Biochemist: The target is a bacterial alkylhydroperoxidase, with this sequence: MTDISRLHDELVDRVLGSGGTAPLPMRRAAYEATGLDEPLQSLVDKVARHADLVSDGDFDAARAQGLSEDQIFEIVVCAAIGQADREYTGALAALAAATGETGGSR

The starting antibody Fv, numbered sequentially along each chain, is: VH: EVQLVESGGGLVQPGGSLKLSCAASGFSITIASIHWVRQASGKGLEWVGRISAMYNVYATAYAASMRGRLTISRDDSKNTAFLQMNSLKSDDTAMYYCVIRLLIDEVQWGQGTLVTVSS VL: DIVMTQSPLSLSVTPGEPASISCRSSQSLLYSNGKTYLEWYLQKPGQSPQPLIYLASNRFSGVPDRFSGSGSGTDFTLKIIRVEAEDAGTYYCMQDVDDPNTFGQGTRLEIK

Backbone model:
């Protein structure tokens, strides 16, 4: 177990645990970037992979679902962290393949 | 409803191989670390190994006595984890539990699957 | 490996009376983040282990108030204020501060 792994566990505990204002299933779906109803799925897809295309209209649509600013912020953060985690893991897998090393030895 | 179901146990000869499965339903294992713990009849609990979540790069760790004979893997798209055991010995006879830790305060144990290594 | 030592290894308690189980670790379970990675589990006869306590003193959801964990560093205690018949089984402490994770040898609690 590394210090970085423990910090990662703590981050995930904080954003996907019971302490948030957005519903827990919604925050976990945002992290995974799947399983949300529109218009939230489109917002999360943009945050994850097309952040430059996020618009005021996306946030207006989320507000129209009855979500507060804090809840929308939590959804966006979960989506961003989920994508960052996927990209980091993908980058390490690519590095291991390029150097001939087996990934996951710690 | 949350469930963990281990399978793949059975009787196997020394030197043989066995692959255990741990299938989760009612929740996603994507953020979970997955551990295997064994218990020989009438004995205590022994940690066997772990595979971390995607966000910790699926890193694996194994008990020293098991290193080189075990491979823990997972397929998050099937919501399932696996324990491949090779070069089995009679002292590997035990109940094998799948243990899923989603978060620090969210842990679930399966019911176990029995592995018997005997000639 | 961190060695986890429980005492007593067995105890017999009259219903309604308190019980106390000790766990010592061969090195500190305090991690650099200020958290103590010590857990308690109960294995009832014929069942898989069930979680009781995490981070030395926090009860898992659904665990009755009569269970409490305390301690720090290398010395930890699980207490049951008033033992009930359903509390019978084997109690294990476990550390998650380092690999391999290790368990105590177990404490069998019998109800008289």
């Amino acid at each position: 177990m590394t210090d970085i792994s423990r910090l990662h566990d703590e981050l995930v505990d904080r954003v996907l645990g019971s302490g948030g204002t957005a519903p827990l299933p919604m925050r976990r779906a945002a992290y995974e970037a799947t399983g949300l109803d529109e218009p939230l799925q489109s917002l999360v897809d943009k945050v994850a992979r097309h952040a430059d295309l996020v618009s005021d209209g996306d946030f207006d649509a989320a507000r129209a679902q009855g979500l507060s600013e804090d809840q929308i912020f939590e959804i966006v953060v979960c989506a961003a962290i989920g994508q960052a985690d996927r990209e980091y893991t993908g980058a390490l897998a690519a590095l291991a393949a390029a150097t001939g090393e087996t990934g996951g030895s710690r | 409803e949350v469930q963990l179901v281990e399978s793949g146990g059975g009787l196997v000869q020394p030197g043989g191989s066995l692959k255990l499965s741990c299938a989760a339903s009612g929740f996603s294992i994507t953020i979970a670390s997955i551990h295997w713990v064994r218990q020989a009849s009438g004995k205590g609990l022994e940690w066997v190994g772990r595979i971390s979540a995607m966000y910790n790069v699926y890193a694996t760790a194994y008990a020293a006595s098991m290193r080189g004979r075990l491979t823990i893997s997972r397929d998050d798209s099937k919501n399932t984890a696996f324990l491949q055991m090779n070069s089995l010995k009679s002292d590997d006879t035990a109940m094998y539990y799948c243990v899923i830790r989603l978060l620090i305060d969210e842990v679930q144990w399966g019911q176990g699957t029995l592995v018997t290594v005997s000639s | 490996d961190i060695v986890m030592t429980q005492s007593p290894l067995s105890l017999s308690v009259t219903p309604g009376e308190p019980a106390s189980i000790s766990c010592r670790s061969s090195q500190s379970l305090l991690y650099s983040n200020g958290k103590t990675y010590l857990e308690w589990y109960l294995q009832k006869p014929g069942q898989s282990p069930q979680p009781l306590i995490y981070l030395a003193s926090n009860r898992f959801s659904g665990v009755p108030d009569r269970f409490s964990g305390s301690g720090s560093g290398t010395d930890f205690t699980l207490k049951i204020i008033r033992v009930e018949a359903e509390d019978a089984g084997t109690y294990y402490c476990m550390q998650d501060v380092d690999d391999p994770n290790t368990f105590g040898q177990g404490t069998r609690l019998e109800i008289k």

Structural biologist: The structures are all models, so every effect on binding is a prediction rather than a measurement.

Biochemist: What does VH Y55R do, in CDR-H2?

Structural biologist: Predicted affinity increases, and this becomes the current lead. Arginine keeps tyrosine's packing against target H8, D9, V12 and D85 and the backbone hydrogen bond to H8. The hydrogen bond to D9 becomes a salt bridge, so the benefit probably comes from matching that acidic residue with a positive charge.

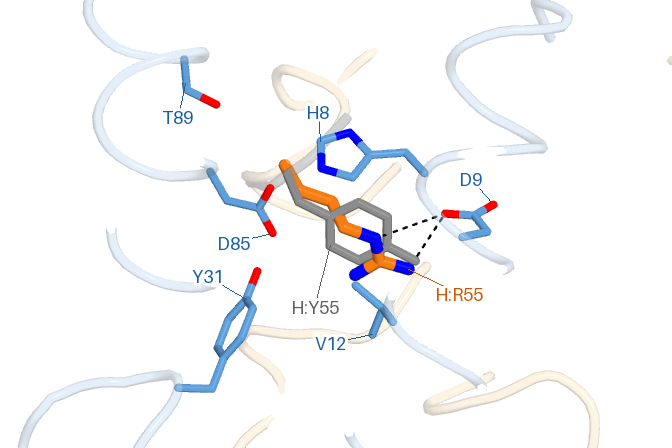
VH Y55R near target H8, D9, V12 and D85, with the old side chain gray, the new one orange and target residues blue. Dashes in these pictures mark polar contacts in a single prediction; a bond that most other predictions lack is treated as absent in the text.

Biochemist: And VH N56V together with VH L102F, in CDR-H3?

Structural biologist: The pair is strongly disfavored by the calculation and is dropped. Valine still touches target S5 but cannot make asparagine's hydrogen bond to D9. VH L102 only grazes target R28, and phenylalanine finds no stable contact. The missing hydrogen bond is a plausible cause, though the two substitutions cannot be separated.

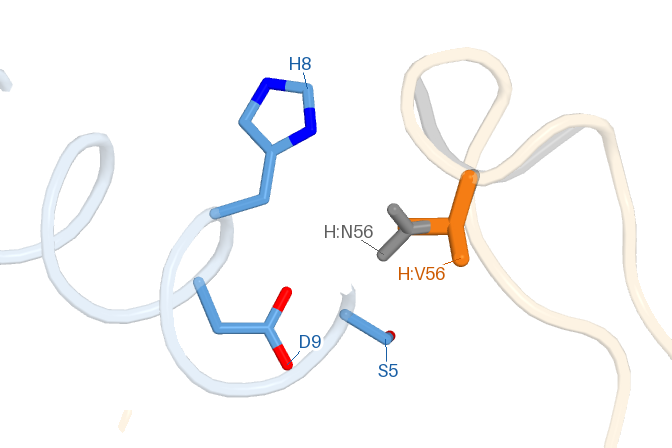
VH N56V with target S5, H8 and D9.

Biochemist: What about VL S32G, in CDR-L1?

Structural biologist: Predicted affinity is essentially unchanged, so serine stays. It only brushes target D3 in this design, leaving glycine little to lose.

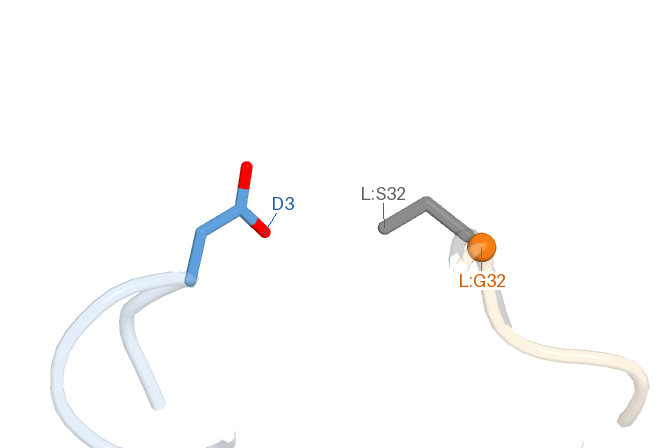
VL S32G beside target D3.

Biochemist: How does VH L103F fare, in CDR-H3?

Structural biologist: It is much less likely to bind, by the model. Leucine rests against target V12, D13 and L16. Phenylalanine reaches G17 and R28 but leaves V12, and VL N33 stops packing against target E10. The ring may be too bulky to sit where leucine does, and the current lead stands.

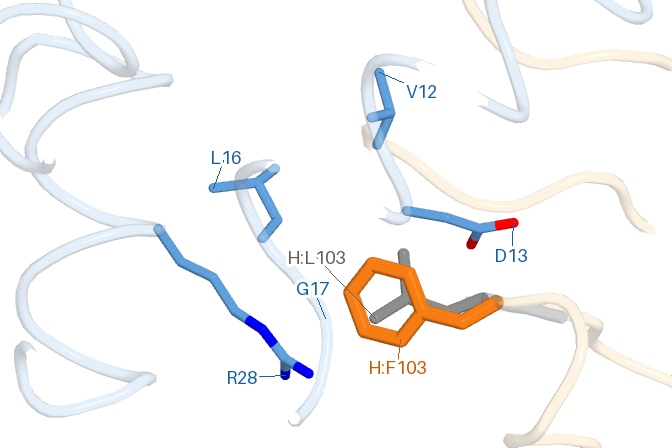
VH L103F among target V12, D13, L16, G17 and R28.

Biochemist: Back in CDR-H2, what happens with VH N56H?

Structural biologist: The calculation favors it, and it joins the current lead. Histidine preserves the contact with target S5 and the hydrogen bond to D9, while adding packing against H8 and D9. A polar ring seems to fill this site better. Elsewhere, VL Y31 gains hydrogen bonds to the backbone of target M1 and D3, and VL S32 gains one to D3. A few contacts disappear, including the hydrogen bonds from VH R55 to target H8 and VL D99 to target M1.

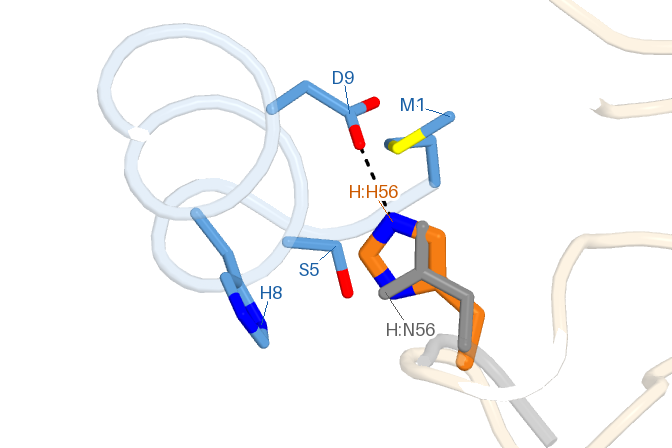
VH N56H with target M1, S5, H8 and D9.

Biochemist: What does VL Y31L do, in CDR-L1?

Structural biologist: It makes no real difference to predicted affinity and is not kept. Leucine retains the packing on target R6 but gives up tyrosine's contacts with M1 and D3, and VL S32 also loses its bond to D3. Those hydrogen bonds at the target's N-terminus apparently count for little.

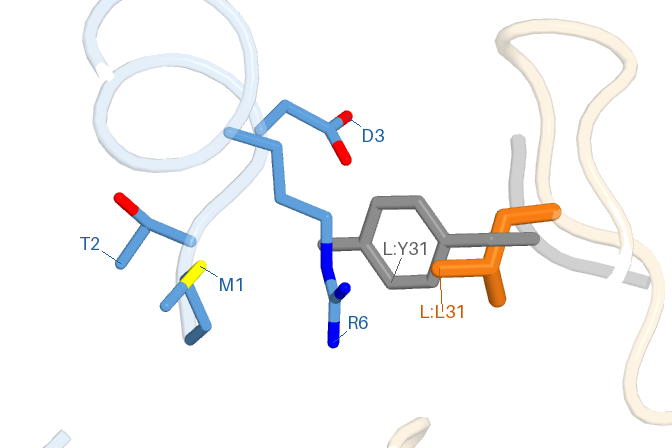
VL Y31L near target M1, T2, D3 and R6.

Biochemist: And VH M54L, in CDR-H2?

Structural biologist: Predicted affinity decreases, so methionine remains. It lies across target D85, R86 and T89, whereas leucine keeps only the packing and backbone hydrogen bond with T89. The shorter, branched side chain probably cannot follow the helix surface as far.

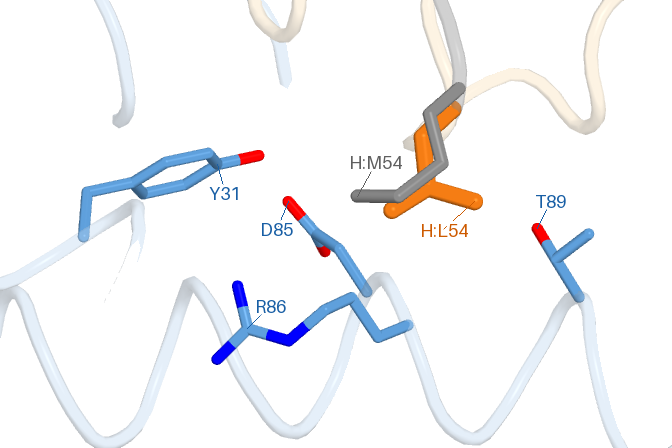
VH M54L against target Y31, D85, R86 and T89.

Biochemist: In the same loop, what about VH V57L?

Structural biologist: That is disfavored by the calculation, and valine stays. Both residues touch target L92, but leucine trades Y88 for T89. This suggests that shape matters here as well as hydrophobicity, with the compact valine better placed against the aromatic ring.

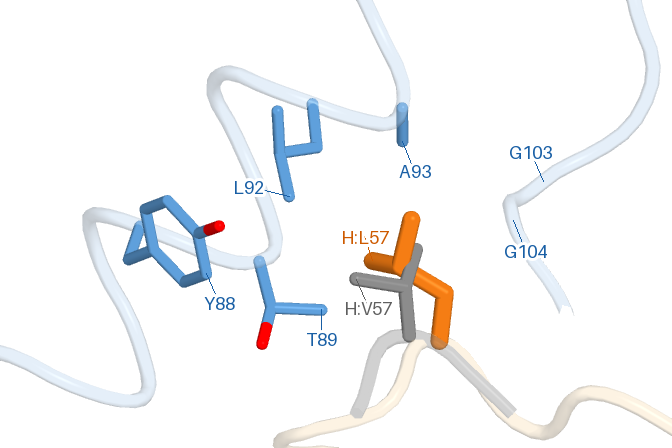
VH V57L with target Y88, T89 and L92.

Biochemist: What if the current lead takes the reversion VH R55Y?

Structural biologist: By the model, it is less likely to bind, so arginine is retained. Packing on target H8, V12 and D85 survives, but the salt bridge to D9 reverts to a hydrogen bond. VL Y31 also loses its bonds to the target backbone. As in the first step, charge pairing seems to help.

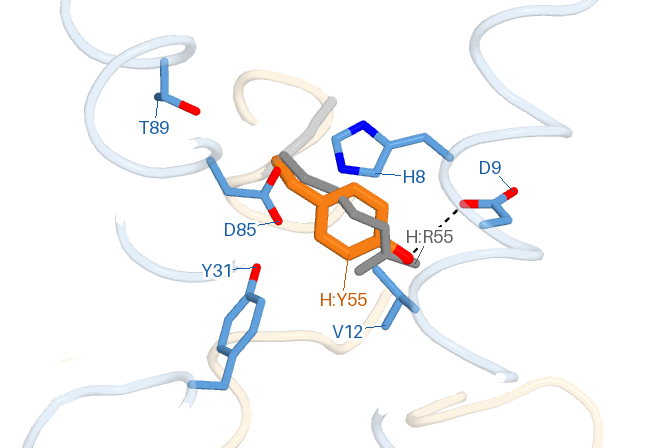
VH R55Y near target H8, D9, V12 and D85.

Biochemist: And VH R55A?

Structural biologist: Predicted affinity decreases sharply, and it is discarded. Alanine touches only target D85, giving up H8, V12 and the salt bridge, while VH H56 stops packing on target D9. Since tyrosine costs less, the position appears to need bulk as well as charge.

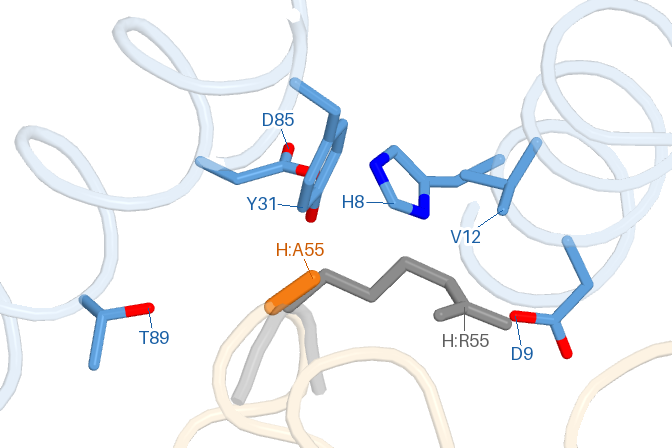
VH R55A near target H8, D9, V12 and D85.

Biochemist: How do VL N33R and VL Y37V fare together, in CDR-L1?

Structural biologist: The calculation disfavors the combination, and neither is carried forward. Asparagine's hydrogen bond to target E10 and tyrosine's packing on R6 both vanish. Arginine makes no lasting contact despite the nearby acid, although VL S32 picks up a hydrogen bond to E10. VH R50 also ends up near the like-charged target R106. The cost cannot be assigned to either substitution alone.

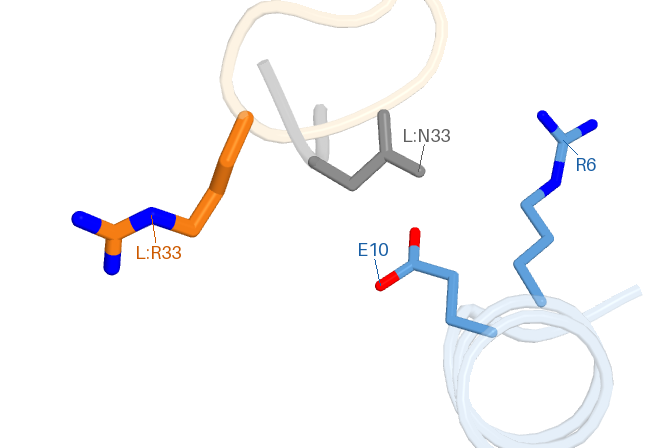
VL N33R with target R6 and E10.

Biochemist: What about VH A59T, in CDR-H2, with VL Y31H?

Structural biologist: This design is more likely to bind, by the model, and both enter the current lead. Neither residue at VH 59 holds a contact with the target. VL H31 keeps the packing on target D3 and R6 and the hydrogen bond to the M1 backbone, but loses tyrosine's bonds to D3. Meanwhile, VH M54 gains packing on target Y31, and VH Y58 on target T89. CDR-H2 may be settling more closely, but which substitution is responsible is unresolved.

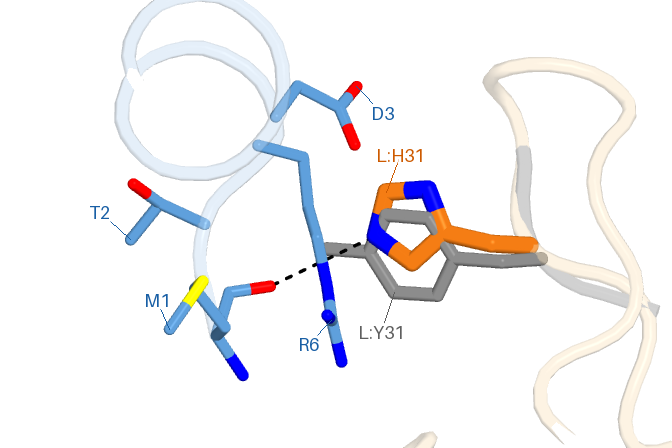
VL Y31H near target M1, T2, D3 and R6.

Biochemist: What does VL Y37S do by itself?

Structural biologist: Predicted affinity decreases, so tyrosine stays. Its ring packs against target R6, which serine hardly reaches. VL H31 gains a hydrogen bond to R6 but loses the one to M1, and the backbone bond from VL D96 to R6 goes too. The ring probably helps position that arginine, which also fits the earlier pair containing VL Y37V.

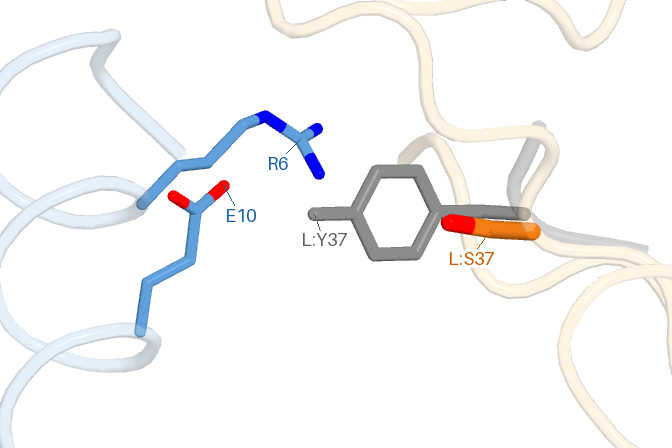
VL Y37S beside target R6 and E10.

Biochemist: And VH S33Y, in CDR-H1?

Structural biologist: Predicted affinity stays about level, and the current lead is unchanged. Serine has no regular contact, while tyrosine packs against target D9 and hydrogen-bonds to it. VL H31 loses its bond to target M1. Perhaps D9, already engaged by VH R55 and H56, has little to offer another partner.

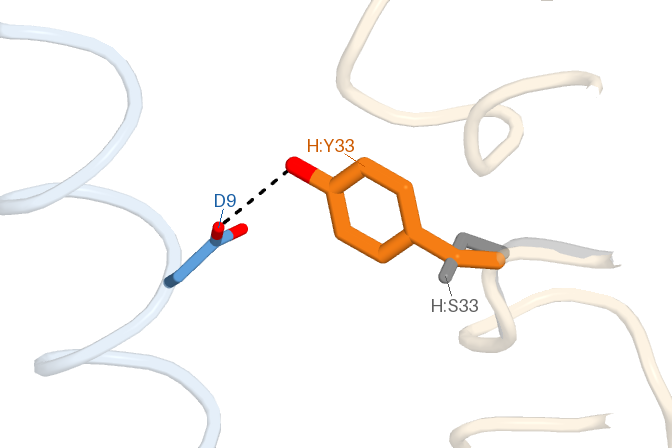
VH S33Y next to target D9.

Biochemist: What happens with VH Y58D, in CDR-H2?

Structural biologist: It is heavily disfavored by the calculation and is set aside. Tyrosine packs against target T89, S105 and R106. Aspartate instead hydrogen-bonds to the backbone of target M1, and the binder shifts. New contacts form with target S5, L16 and S18, but VH S28 and T30 lose their hydrogen bonds to target E32, and VH M54 leaves target Y31. The ring may help hold the whole orientation.

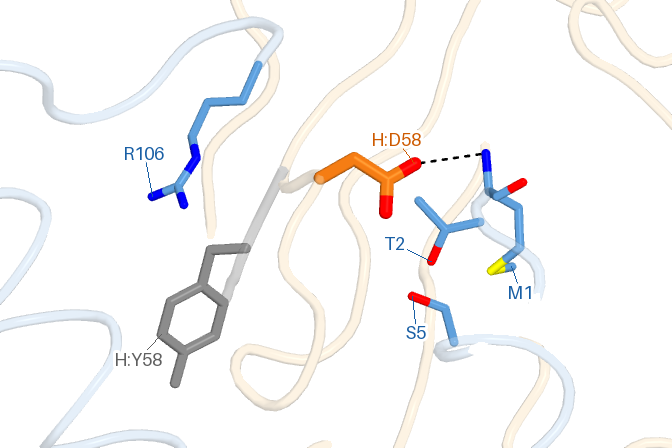
VH Y58D with target M1, T2, S5 and R106, the old binder laid onto the new pose.

Biochemist: How does VH L103R fare?

Structural biologist: There is a large decrease in predicted affinity, so leucine remains. Arginine keeps target D13, touches G17 and hydrogen-bonds to the L16 backbone, but it leaves V12 and brings its positive charge close to R28. A new salt bridge between VL K35 and target E10 does not compensate. Phenylalanine also loses V12, suggesting that this hydrophobic contact matters, and repulsion may add to arginine's cost.

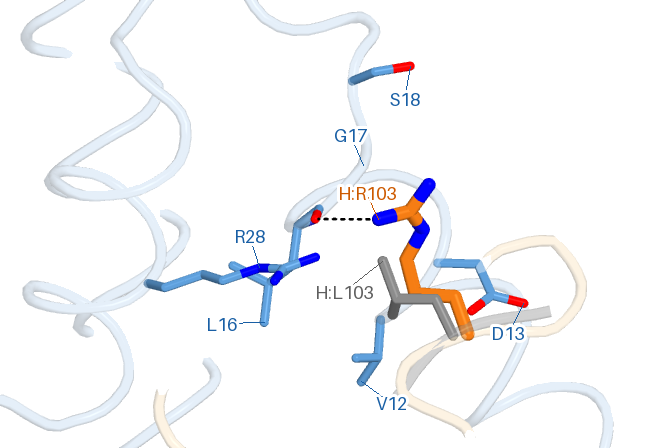
VH L103R among target V12, D13, L16, G17 and R28.

Biochemist: And VH V57L, now on the current lead?

Structural biologist: Again it is less likely to bind, by the model, and is not adopted. Leucine makes the same exchange of target Y88 for T89. VH L103 gains target L16, but VH M54 loses target Y31 and VH Y58 loses T89, so the larger side chain may disturb its neighbors.

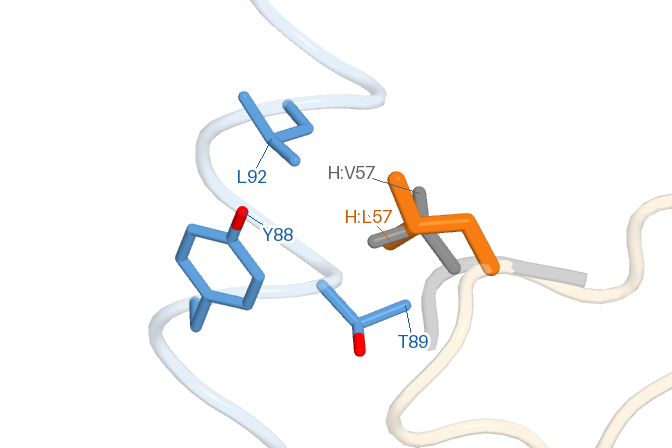
VH V57L with target Y88, T89 and L92.

Biochemist: Which design is best overall?

Structural biologist: The one carrying VH Y55R, N56H and A59T with VL Y31H. Its predicted affinity is far higher than that of the starting design, and its interface is modeled with confidence. Its sequence is: VH: EVQLVESGGGLVQPGGSLKLSCAASGFSITIASIHWVRQASGKGLEWVGRISAMRHVYTTAYAASMRGRLTISRDDSKNTAFLQMNSLKSDDTAMYYCVIRLLIDEVQWGQGTLVTVSS VL: DIVMTQSPLSLSVTPGEPASISCRSSQSLLHSNGKTYLEWYLQKPGQSPQPLIYLASNRFSGVPDRFSGSGSGTDFTLKIIRVEAEDAGTYYCMQDVDDPNTFGQGTRLEIK

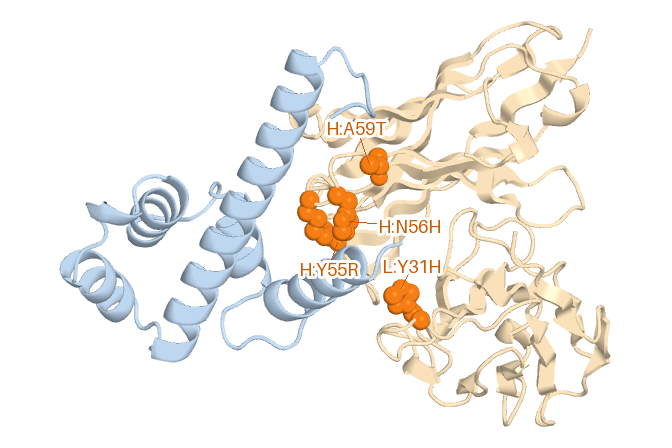
The whole final complex, with the target pale blue, the binder pale orange and side chains that differ from the start as orange spheres.

Biochemist: What does this target want from a binder?

Structural biologist: The predictions favor an interface centered on CDR-H2. VH 55 does best with a long, positive side chain that covers target H8 and V12 and pairs with D9, and VH 56 with a polar ring that also bonds to D9. Around target D85 to L92, they favor flexible methionine at VH 54, compact valine at VH 57 and tyrosine at VH 58. They also favor leucine at VH 103 against target V12, and tyrosine at VL 37 against target R6. VL 31 is more tolerant, with histidine in the best design.

The calculations argue against shrinking VH 55 or VL 37, placing leucine at VH 54 or 57, introducing an acid at VH 58, or putting a bulky ring or positive charge at VH 103. Extra hydrogen bonds alone do not reliably raise predicted affinity, especially when existing packing is lost.